Fitting a nanobody to the helices of a Flavobacterium DUF7793 protein

The target, a DUF7793 domain-containing protein from Flavobacterium, offers a largely helical site where leucine, methionine, alanine and tyrosine lie among glutamine and asparagine amides. A binder must cover the greasy surface without leaving buried polar groups short of hydrogen bonds. Every structure and every effect on binding described here is a computer prediction, not a measurement.

Target sequence: MIFYENELFILSISNSIVSLEFKSKTIINLSAAQNSVATRLQLQAKNIYPLFLDMRGVTDSDKAGRDYLAQYGFMLTKAVVIVVNPGVSSVITSFYLKRYTAEVPVKVFTEKLKAMEFLNTFI

Starting nanobody: QVQLQESGGGLVQPGGSLRLSCAASGSTVRGQFSGWYRQAPGKQREPVAISHPDGSTTYAEPVKGRFTISRDNAQNKVYLQMNSLKPEDTAVYYCWLLVIKPKDFSWGQGTQVTVSS

Folding the sequences together gives this model.
């Protein structure tokens, strides 16, 4: 198990899944997007994992952050689930995904258990 | 195939400096993710610094203000300047390169950095 935490997010690799959870009141600007992707890629090294992405803590974003995530956010992944709350995180996620060129399956959920069930089919 | 060779490690006293170098072959460092991670005995690997495709940089909190990553696209190298070294910086330092297309992650054999009095 690998575990990493900073002021913006918690990242872990366990049971062949990489999980990234943004903390409460996180703003996805360029710096935050870069930090989250850079940390994940370094900790994954060569390995390609299904990604569990919890966006429920995100309260705002800017264009530079969204563009960066759309371009690089799913590097080294087999599939992605995104967990959102209705409201801001759902809206931010929809804008982000409109800009994403689909290379792997991506699915949005409002329930963590259902998201994990889907993601486990990609191990 | 991408190959990476680190150099510049060694033994240094606390407060000292070292410059790590990483020579890449088989791919350009221009426009790719590149960086350094480190691993101390009995610990998990730890991010240190990353150079993003646009040339901007990201640092782990323990090294901010002390370490600087840079790259030389013409010589196809990545550097890590380490200043104000502390005993907790003791680790094997690995250079890595993530080629965006095709997506390919490579790392070198590592170079030992030891900070002790």
């Amino acid at each position: 198990m690998i575990f990493y935490e900073n002021e913006l997010f918690i990242l872990s690799i366990s049971n062949s899944i990489v999980s990234l959870e943004f903390k409460s009141k996180t703003i996805i600007n360029l710096s935050a997007a870069q930090n989250s992707v850079a940390t994940r890629l370094q900790l994954q090294a060569k390995n390609i994992y299904p990604l569990f992405l919890d966006m429920r803590g995100v309260t705002d974003s800017d264009k530079a952050g969204r563009d960066y995530l759309a371009q690089y956010g799913f590097m080294l992944t087999k599939a992605v689930v995104i967990v959102v709350n209705p409201g801001v995180s759902s809206v931010i996620t929809s804008f982000y995904l409109k800009r994403y060129t689909a290379e792997v399956p991506v699915k949005v959920f409002t329930e963590k258990l259902k998201a994990m069930e889907f993601l486990n089919t990609f191990i | 195939q991408v190959q990476l060779q680190e150099s510049g490690g060694g033994l240094v006293q606390p407060g000292g400096s070292l410059r790590l170098s990483c020579a890449a072959s088989g791919s350009t460092v221009r426009g790719q993710f590149s960086g350094w991670y480190r691993q101390a005995p009995g610990k998990q690997r730890e991010p240190v610094a990353i150079s993003h495709p646009d040339g901007s940089t990201t640092y782990a909190e323990p090294v901010k203000g002390r370490f600087t990553i840079s790259r030389d696209n013409a010589q196809n190298k990545v550097y890590l300047q380490m200043n104000s070294l502390k005993p907790e910086d003791t680790a094997v330092y690995y250079c890595w390169l993530l080629v965006i297309k095709p997506k390919d992650f490579s790392w070198g054999q590592g170079t030992q950095v030891t900070v002790s009095s």

Numbering runs sequentially along each chain, not by an antibody scheme. The nanobody's three variable loops, CDR1 to CDR3, meet the target's helical residues Q34, N35, A38, L41, Y68 and Y72 and its loop residues A45, K46 and M75, while the framework also reaches target Q42. Mutations are always in the nanobody, and each trial is compared with the parent, the best design so far.

Trial 1 makes H52T and S56T in CDR2. H52 lies against target Q34 and hydrogen bonds to target Y68, while S56 hydrogen bonds to Q34. Computed binding goes down, and the complex cannot be modelled reliably. Threonine may be too short to replace the histidine ring, though either mutation could be responsible.

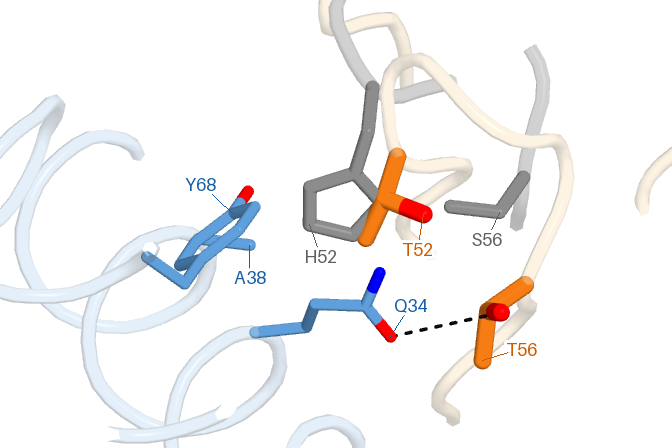
H52T and S56T near target Q34, A38 and Y68, with old side chains gray, new ones orange and target residues blue. Here and below, any dashes link polar atoms that lie close in one sampled model; the text follows the consensus of the predictions, so the two can differ.

Trial 2 pairs F33Y in CDR1 with I100T in CDR3. F33 nestles among target L41, Y68 and Y72, and I100 also leans on Y72. The variant scores below the parent, with its placement uncertain. Both mutations bring a hydroxyl to a hydrophobic contact, where shedding water is costly without a new partner.

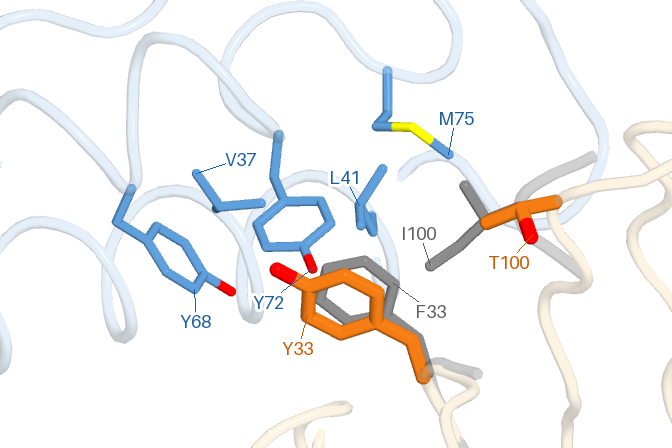
F33Y and I100T, overlaid on the parent's pose, near target L41, Y68 and Y72.

Trial 3 combines F33W with L98I. F33 sits by target L41 and the tyrosines, and L98 in CDR3 touches target L41 and M75. This design ranks worse and has no dependable model. Both side chains stay hydrophobic, so shape is the likelier problem: tryptophan is bulkier, and isoleucine branches nearer the backbone.

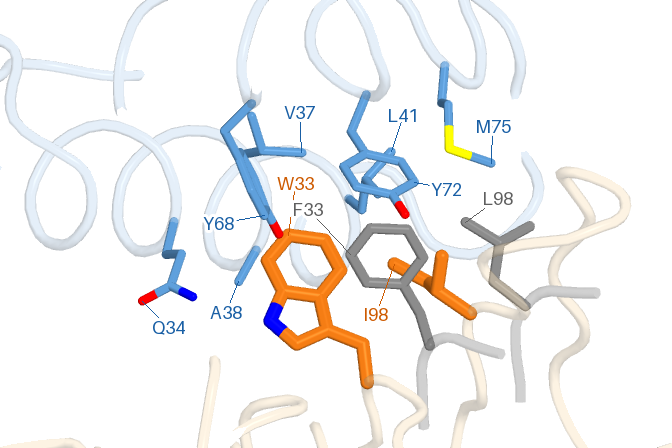
F33W and L98I near target L41, Y68, Y72 and M75.

In trial 4, T58Y replaces a CDR2 residue touching target N35, and L98A shortens the one touching target L41 and M75. Computed binding falls, and no clear arrangement emerges. Alanine could leave a hydrophobic gap, but its effect cannot be separated from the tyrosine's.

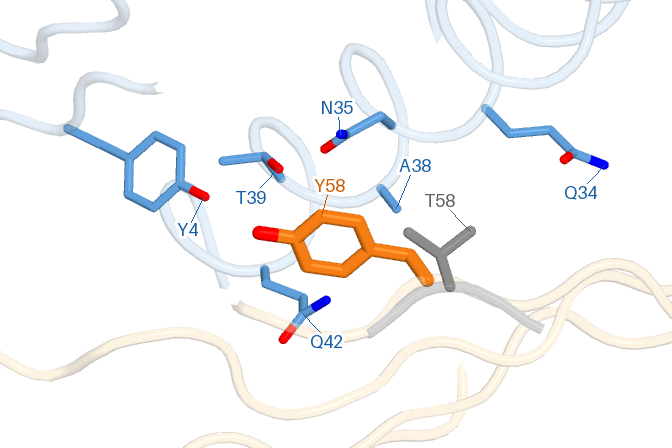
T58Y, overlaid on the parent's pose, near target Q34, N35 and A38.

Trial 5 tests W96G and I100N in CDR3, where W96 rests against target Q42 and I100 against target Y72. The pair scores below the parent, and how it would dock is unclear. Glycine removes a large ring and may loosen the loop's base, while asparagine puts an amide in place of a nonpolar contact.

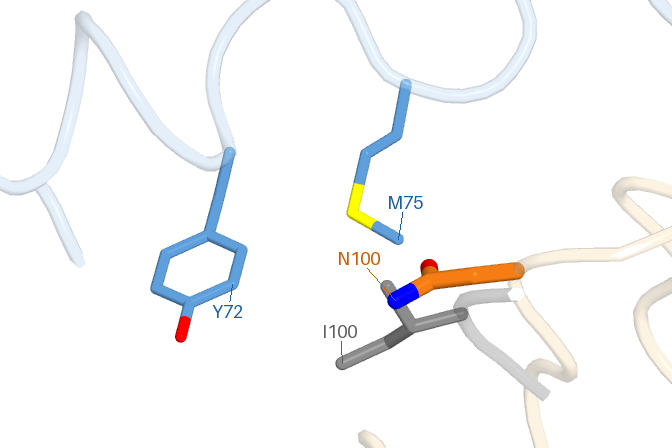
I100N near target Y72 and M75.

Trial 6 changes CDR3 with K103L and F105E. The nanobody's K103 has no lasting contact, whereas F105 covers target A45 and K46. The result ranks worse, without a trustworthy structure. Glutamate might seem a natural partner for K46, but a ring can lie along a lysine's carbon chain, and that packing may matter more than charge.

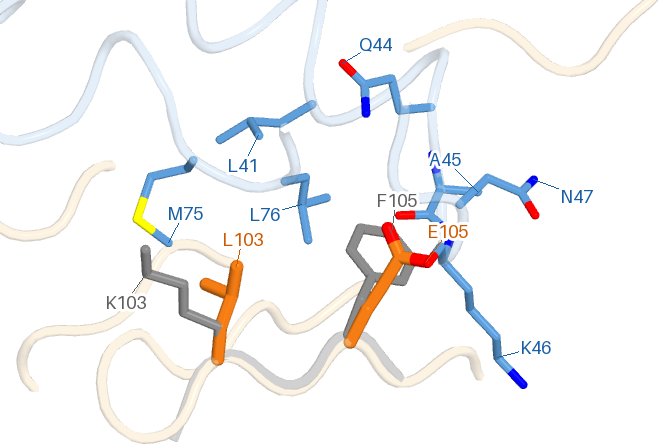
K103L and F105E, overlaid on the parent's pose, near target A45, K46 and M75.

Trial 7 brings F33Y together with I50L. F33 contacts target L41, Y68 and Y72, and I50 in CDR2 sits over target A38. Computed binding drops, leaving the docking in doubt. The added hydroxyl is again a suspect, although leucine's different branching could also spoil a close fit over the alanine.

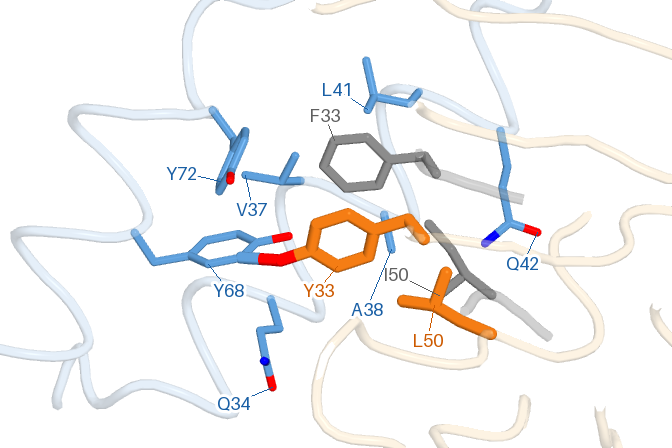
F33Y and I50L near target A38, L41, Y68 and Y72.

Trial 8 introduces H52L and P102G. H52 touches target Q34 and bonds to target Y68, while P102 in CDR3 makes no regular contact. The design scores below the parent and cannot be placed with confidence. Leucine cannot keep the hydrogen bond and glycine may make CDR3 floppier, but neither explanation is tested alone.

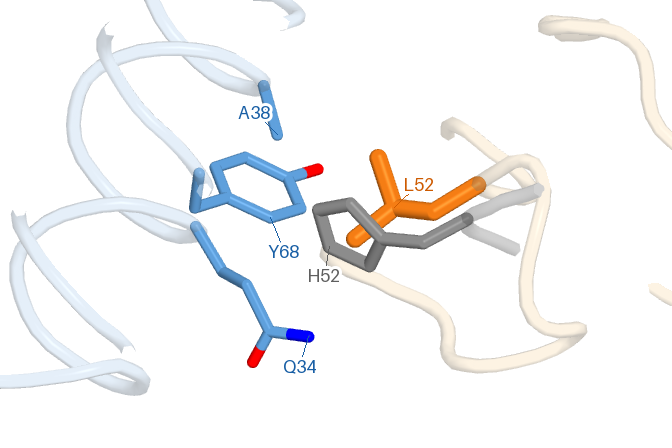
H52L near target Q34, A38 and Y68.

Trial 9 couples H52L, at that same contact with target Q34 and Y68, to D54G, whose aspartate only grazes Q34. This combination ranks worse, again with no reliable model. Glycine may unsettle the CDR2 turn. Leucine has now appeared twice, each time with a new glycine, so its own effect remains unknown.

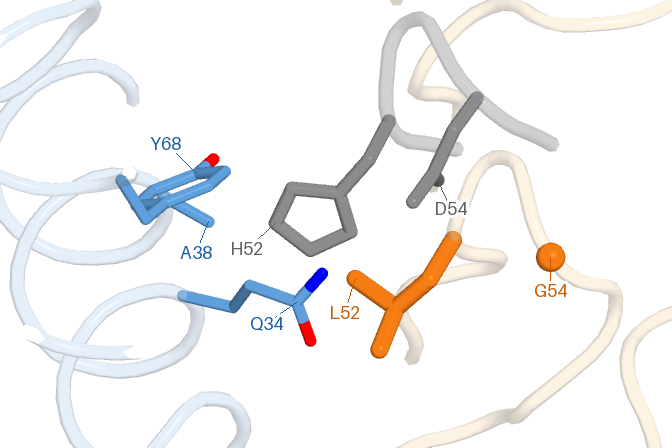
H52L and D54G near target Q34, A38 and Y68.

Trial 10 makes T58P, at the contact with target N35, and L98F, at the contact with target L41 and M75. Computed binding goes down, and the predicted orientation is doubtful. Proline removes a backbone hydrogen bond donor and could distort the strand, while phenylalanine may crowd the space leucine fills.

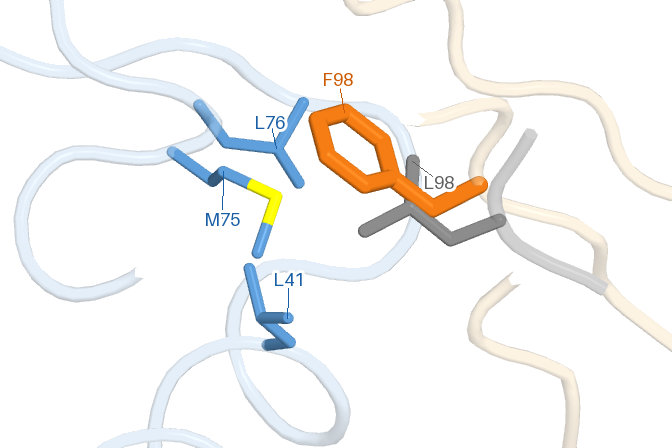
L98F near target L41, M75 and L76.

Trial 11 tries Q32N and S56A. Q32 in CDR1 has no persistent contact, and S56 hydrogen bonds to target Q34. The variant scores above the parent and takes its place, so both mutations carry forward. N32 still makes no regular contact, A56 merely brushes Q34, and framework R45 gains a hydrogen bond to the backbone of target L43. The serine's bond appears dispensable, but these contacts do not clearly explain the gain.

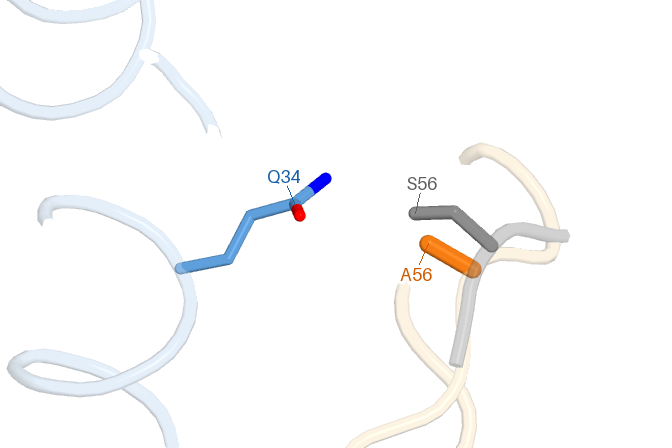
S56A near target Q34.

Trial 12 applies H52I and W96L, replacing the histidine that meets target Q34 and Y68 and the tryptophan beside target Q42. It ranks far worse than the new parent and yields no convincing complex. Isoleucine's early branch may fit poorly at 52, or the smaller residue at 96 may give CDR3 less support.

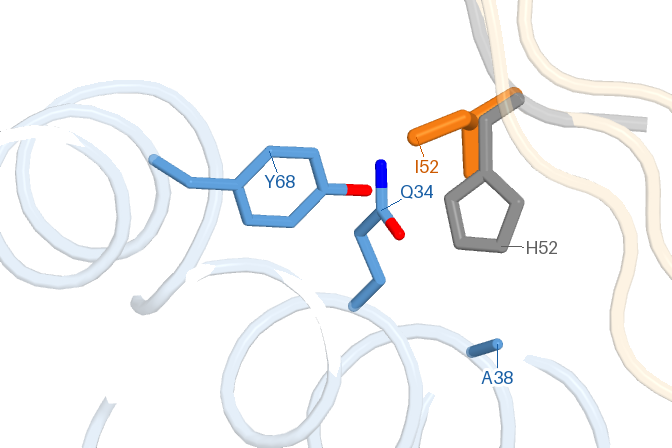
H52I, overlaid on the parent's pose, near target Q34, A38 and Y68.

Trial 13 pairs P53V with F105L. P53 in CDR2 presses against target Y72, and F105 against target A45 and K46. Computed binding declines, with the geometry unresolved. Both replacements are nonpolar, so the loss may reflect proline's rigidity or phenylalanine's broad, flat face.

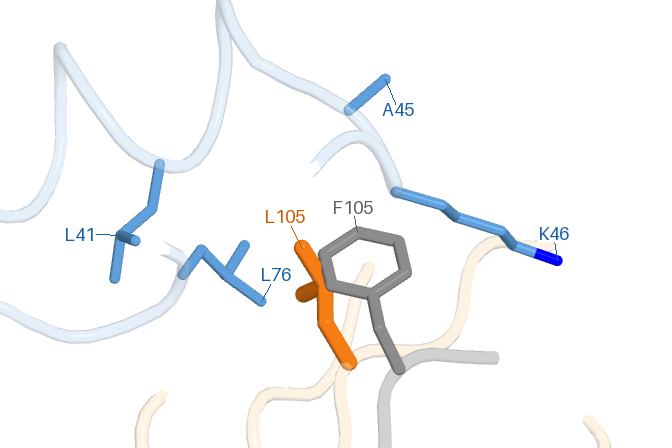
F105L near target L41, A45, K46 and L76.

Trial 14 combines F33Y and I100L. In this parent F33 touches target L41 and Y72, and I100 touches Y72. The design scores far below the parent, and its position on the target is uncertain. F33Y has now lost with three different partners, which suggests an unwelcome hydroxyl without proving it.

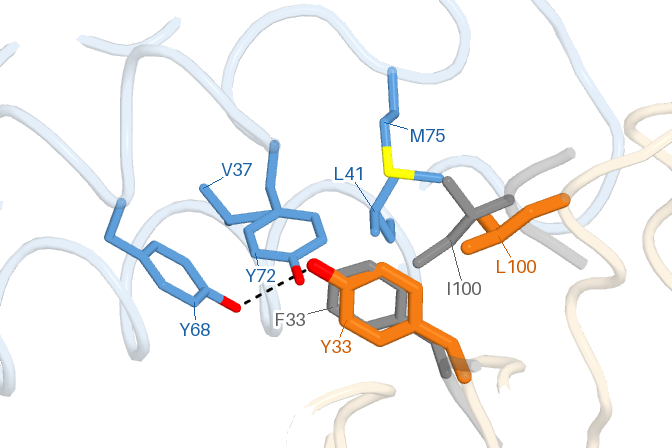
F33Y and I100L near target L41, Y72 and M75.

Trial 15 makes D54Y, where the aspartate skims target Q34, and F105H, where the ring covers target A45 and K46. Computed binding goes down sharply, and no dependable structure results. Histidine is smaller and more polar than phenylalanine and may cover that patch poorly, while tyrosine could crowd the CDR2 turn.

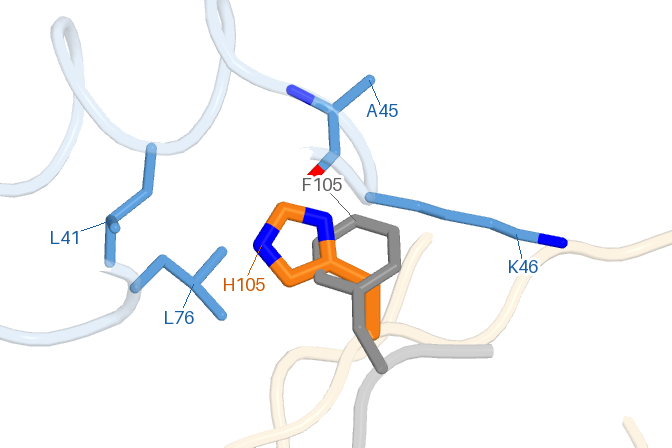
F105H near target L41, A45, K46 and L76.

Trial 16 alters CDR3 with I100V and P102T. I100 leans on target Y72, and P102 has no stable contact. The variant ranks better and becomes the parent, with both mutations kept. V100 holds the Y72 contact, T102 makes none consistently, and the nanobody's F33 regains target Y68. Unlike threonine, asparagine or leucine, valine is both nonpolar and branched next to the backbone, as isoleucine is. That may preserve the fit, though the gain could come from replacing the proline.

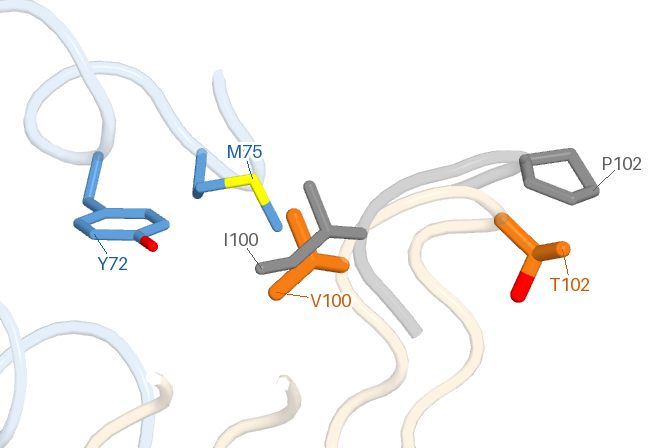
I100V and P102T near target Y72 and M75.

Trial 17 joins H52L to T58F. H52 contacts target Q34 and hydrogen bonds to target Y68, and T58 touches target N35. Computed binding goes up by a wide margin, and both mutations are kept. L52 now lies against target Q34 and A38, and F58 spreads over Q34, N35 and A38. The nanobody's F33 trades target Y68 for V37, and framework Y37 touches target A45 and hydrogen bonds to the backbone of target Q42. Framework R45 and P47 lose their contacts with target L43.

The new side chains probably form a hydrophobic cover over the small alanine and the carbon stems of the amides, outweighing the lost hydrogen bonds. Since H52L lost in trials 8 and 9, its value may depend on F58, on the mutations already inherited, or on avoiding the glycines. Neither mutation can take the credit alone.

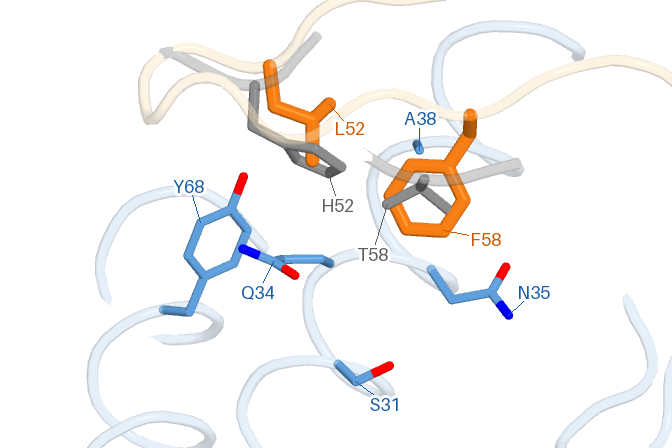
H52L and T58F near target Q34, N35, A38 and Y68.

The best design overall carries Q32N, H52L, S56A, T58F, I100V and P102T. It ranks far better than the start, and its interface is predicted with confidence.

Final nanobody: QVQLQESGGGLVQPGGSLRLSCAASGSTVRGNFSGWYRQAPGKQREPVAISLPDGATFYAEPVKGRFTISRDNAQNKVYLQMNSLKPEDTAVYYCWLLVVKTKDFSWGQGTQVTVSS

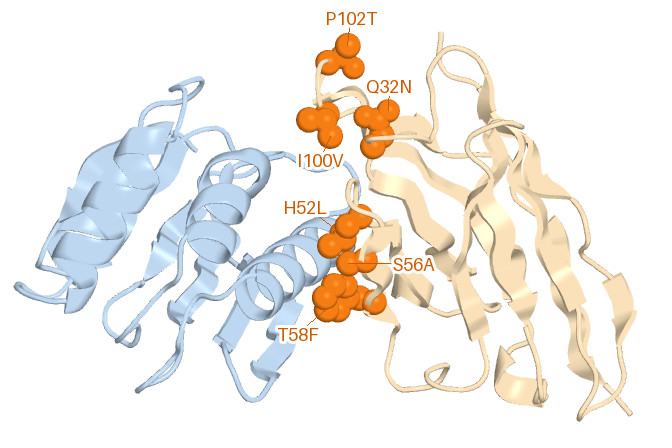
The final complex, with the target pale blue, the nanobody pale orange and side chains that differ from the start as orange spheres.

The predictions favor a closely fitted, mostly hydrophobic surface. Over target Q34, N35 and A38, they favor leucine at nanobody position 52 together with phenylalanine at 58, beside I50. Target V37, L41, Y72, M75 and L76 are covered by the nanobody's F33, P53, L98 and V100, which suggests keeping a plain phenyl ring at 33, proline at 53, leucine at 98 and a compact, branched nonpolar residue at 100. Target A45 and K46 appear to suit the flat ring of F105.

Polar contacts supplement this packing in the final model: nanobody D54 hydrogen bonds to target Q34, nanobody Y37 to the backbone of target Q42, and nanobody K103 forms a salt bridge with target E103. The original hydrogen bonds from positions 52 and 56 appear expendable.

The predictions disfavor designs with polar groups at 33, 100 or 105, a resized or reshaped residue at 98, a smaller one at 96, or new glycines in the loops. Because every mutation came with a partner, these warnings are inferences, and a residue that loses in one combination may still help in another.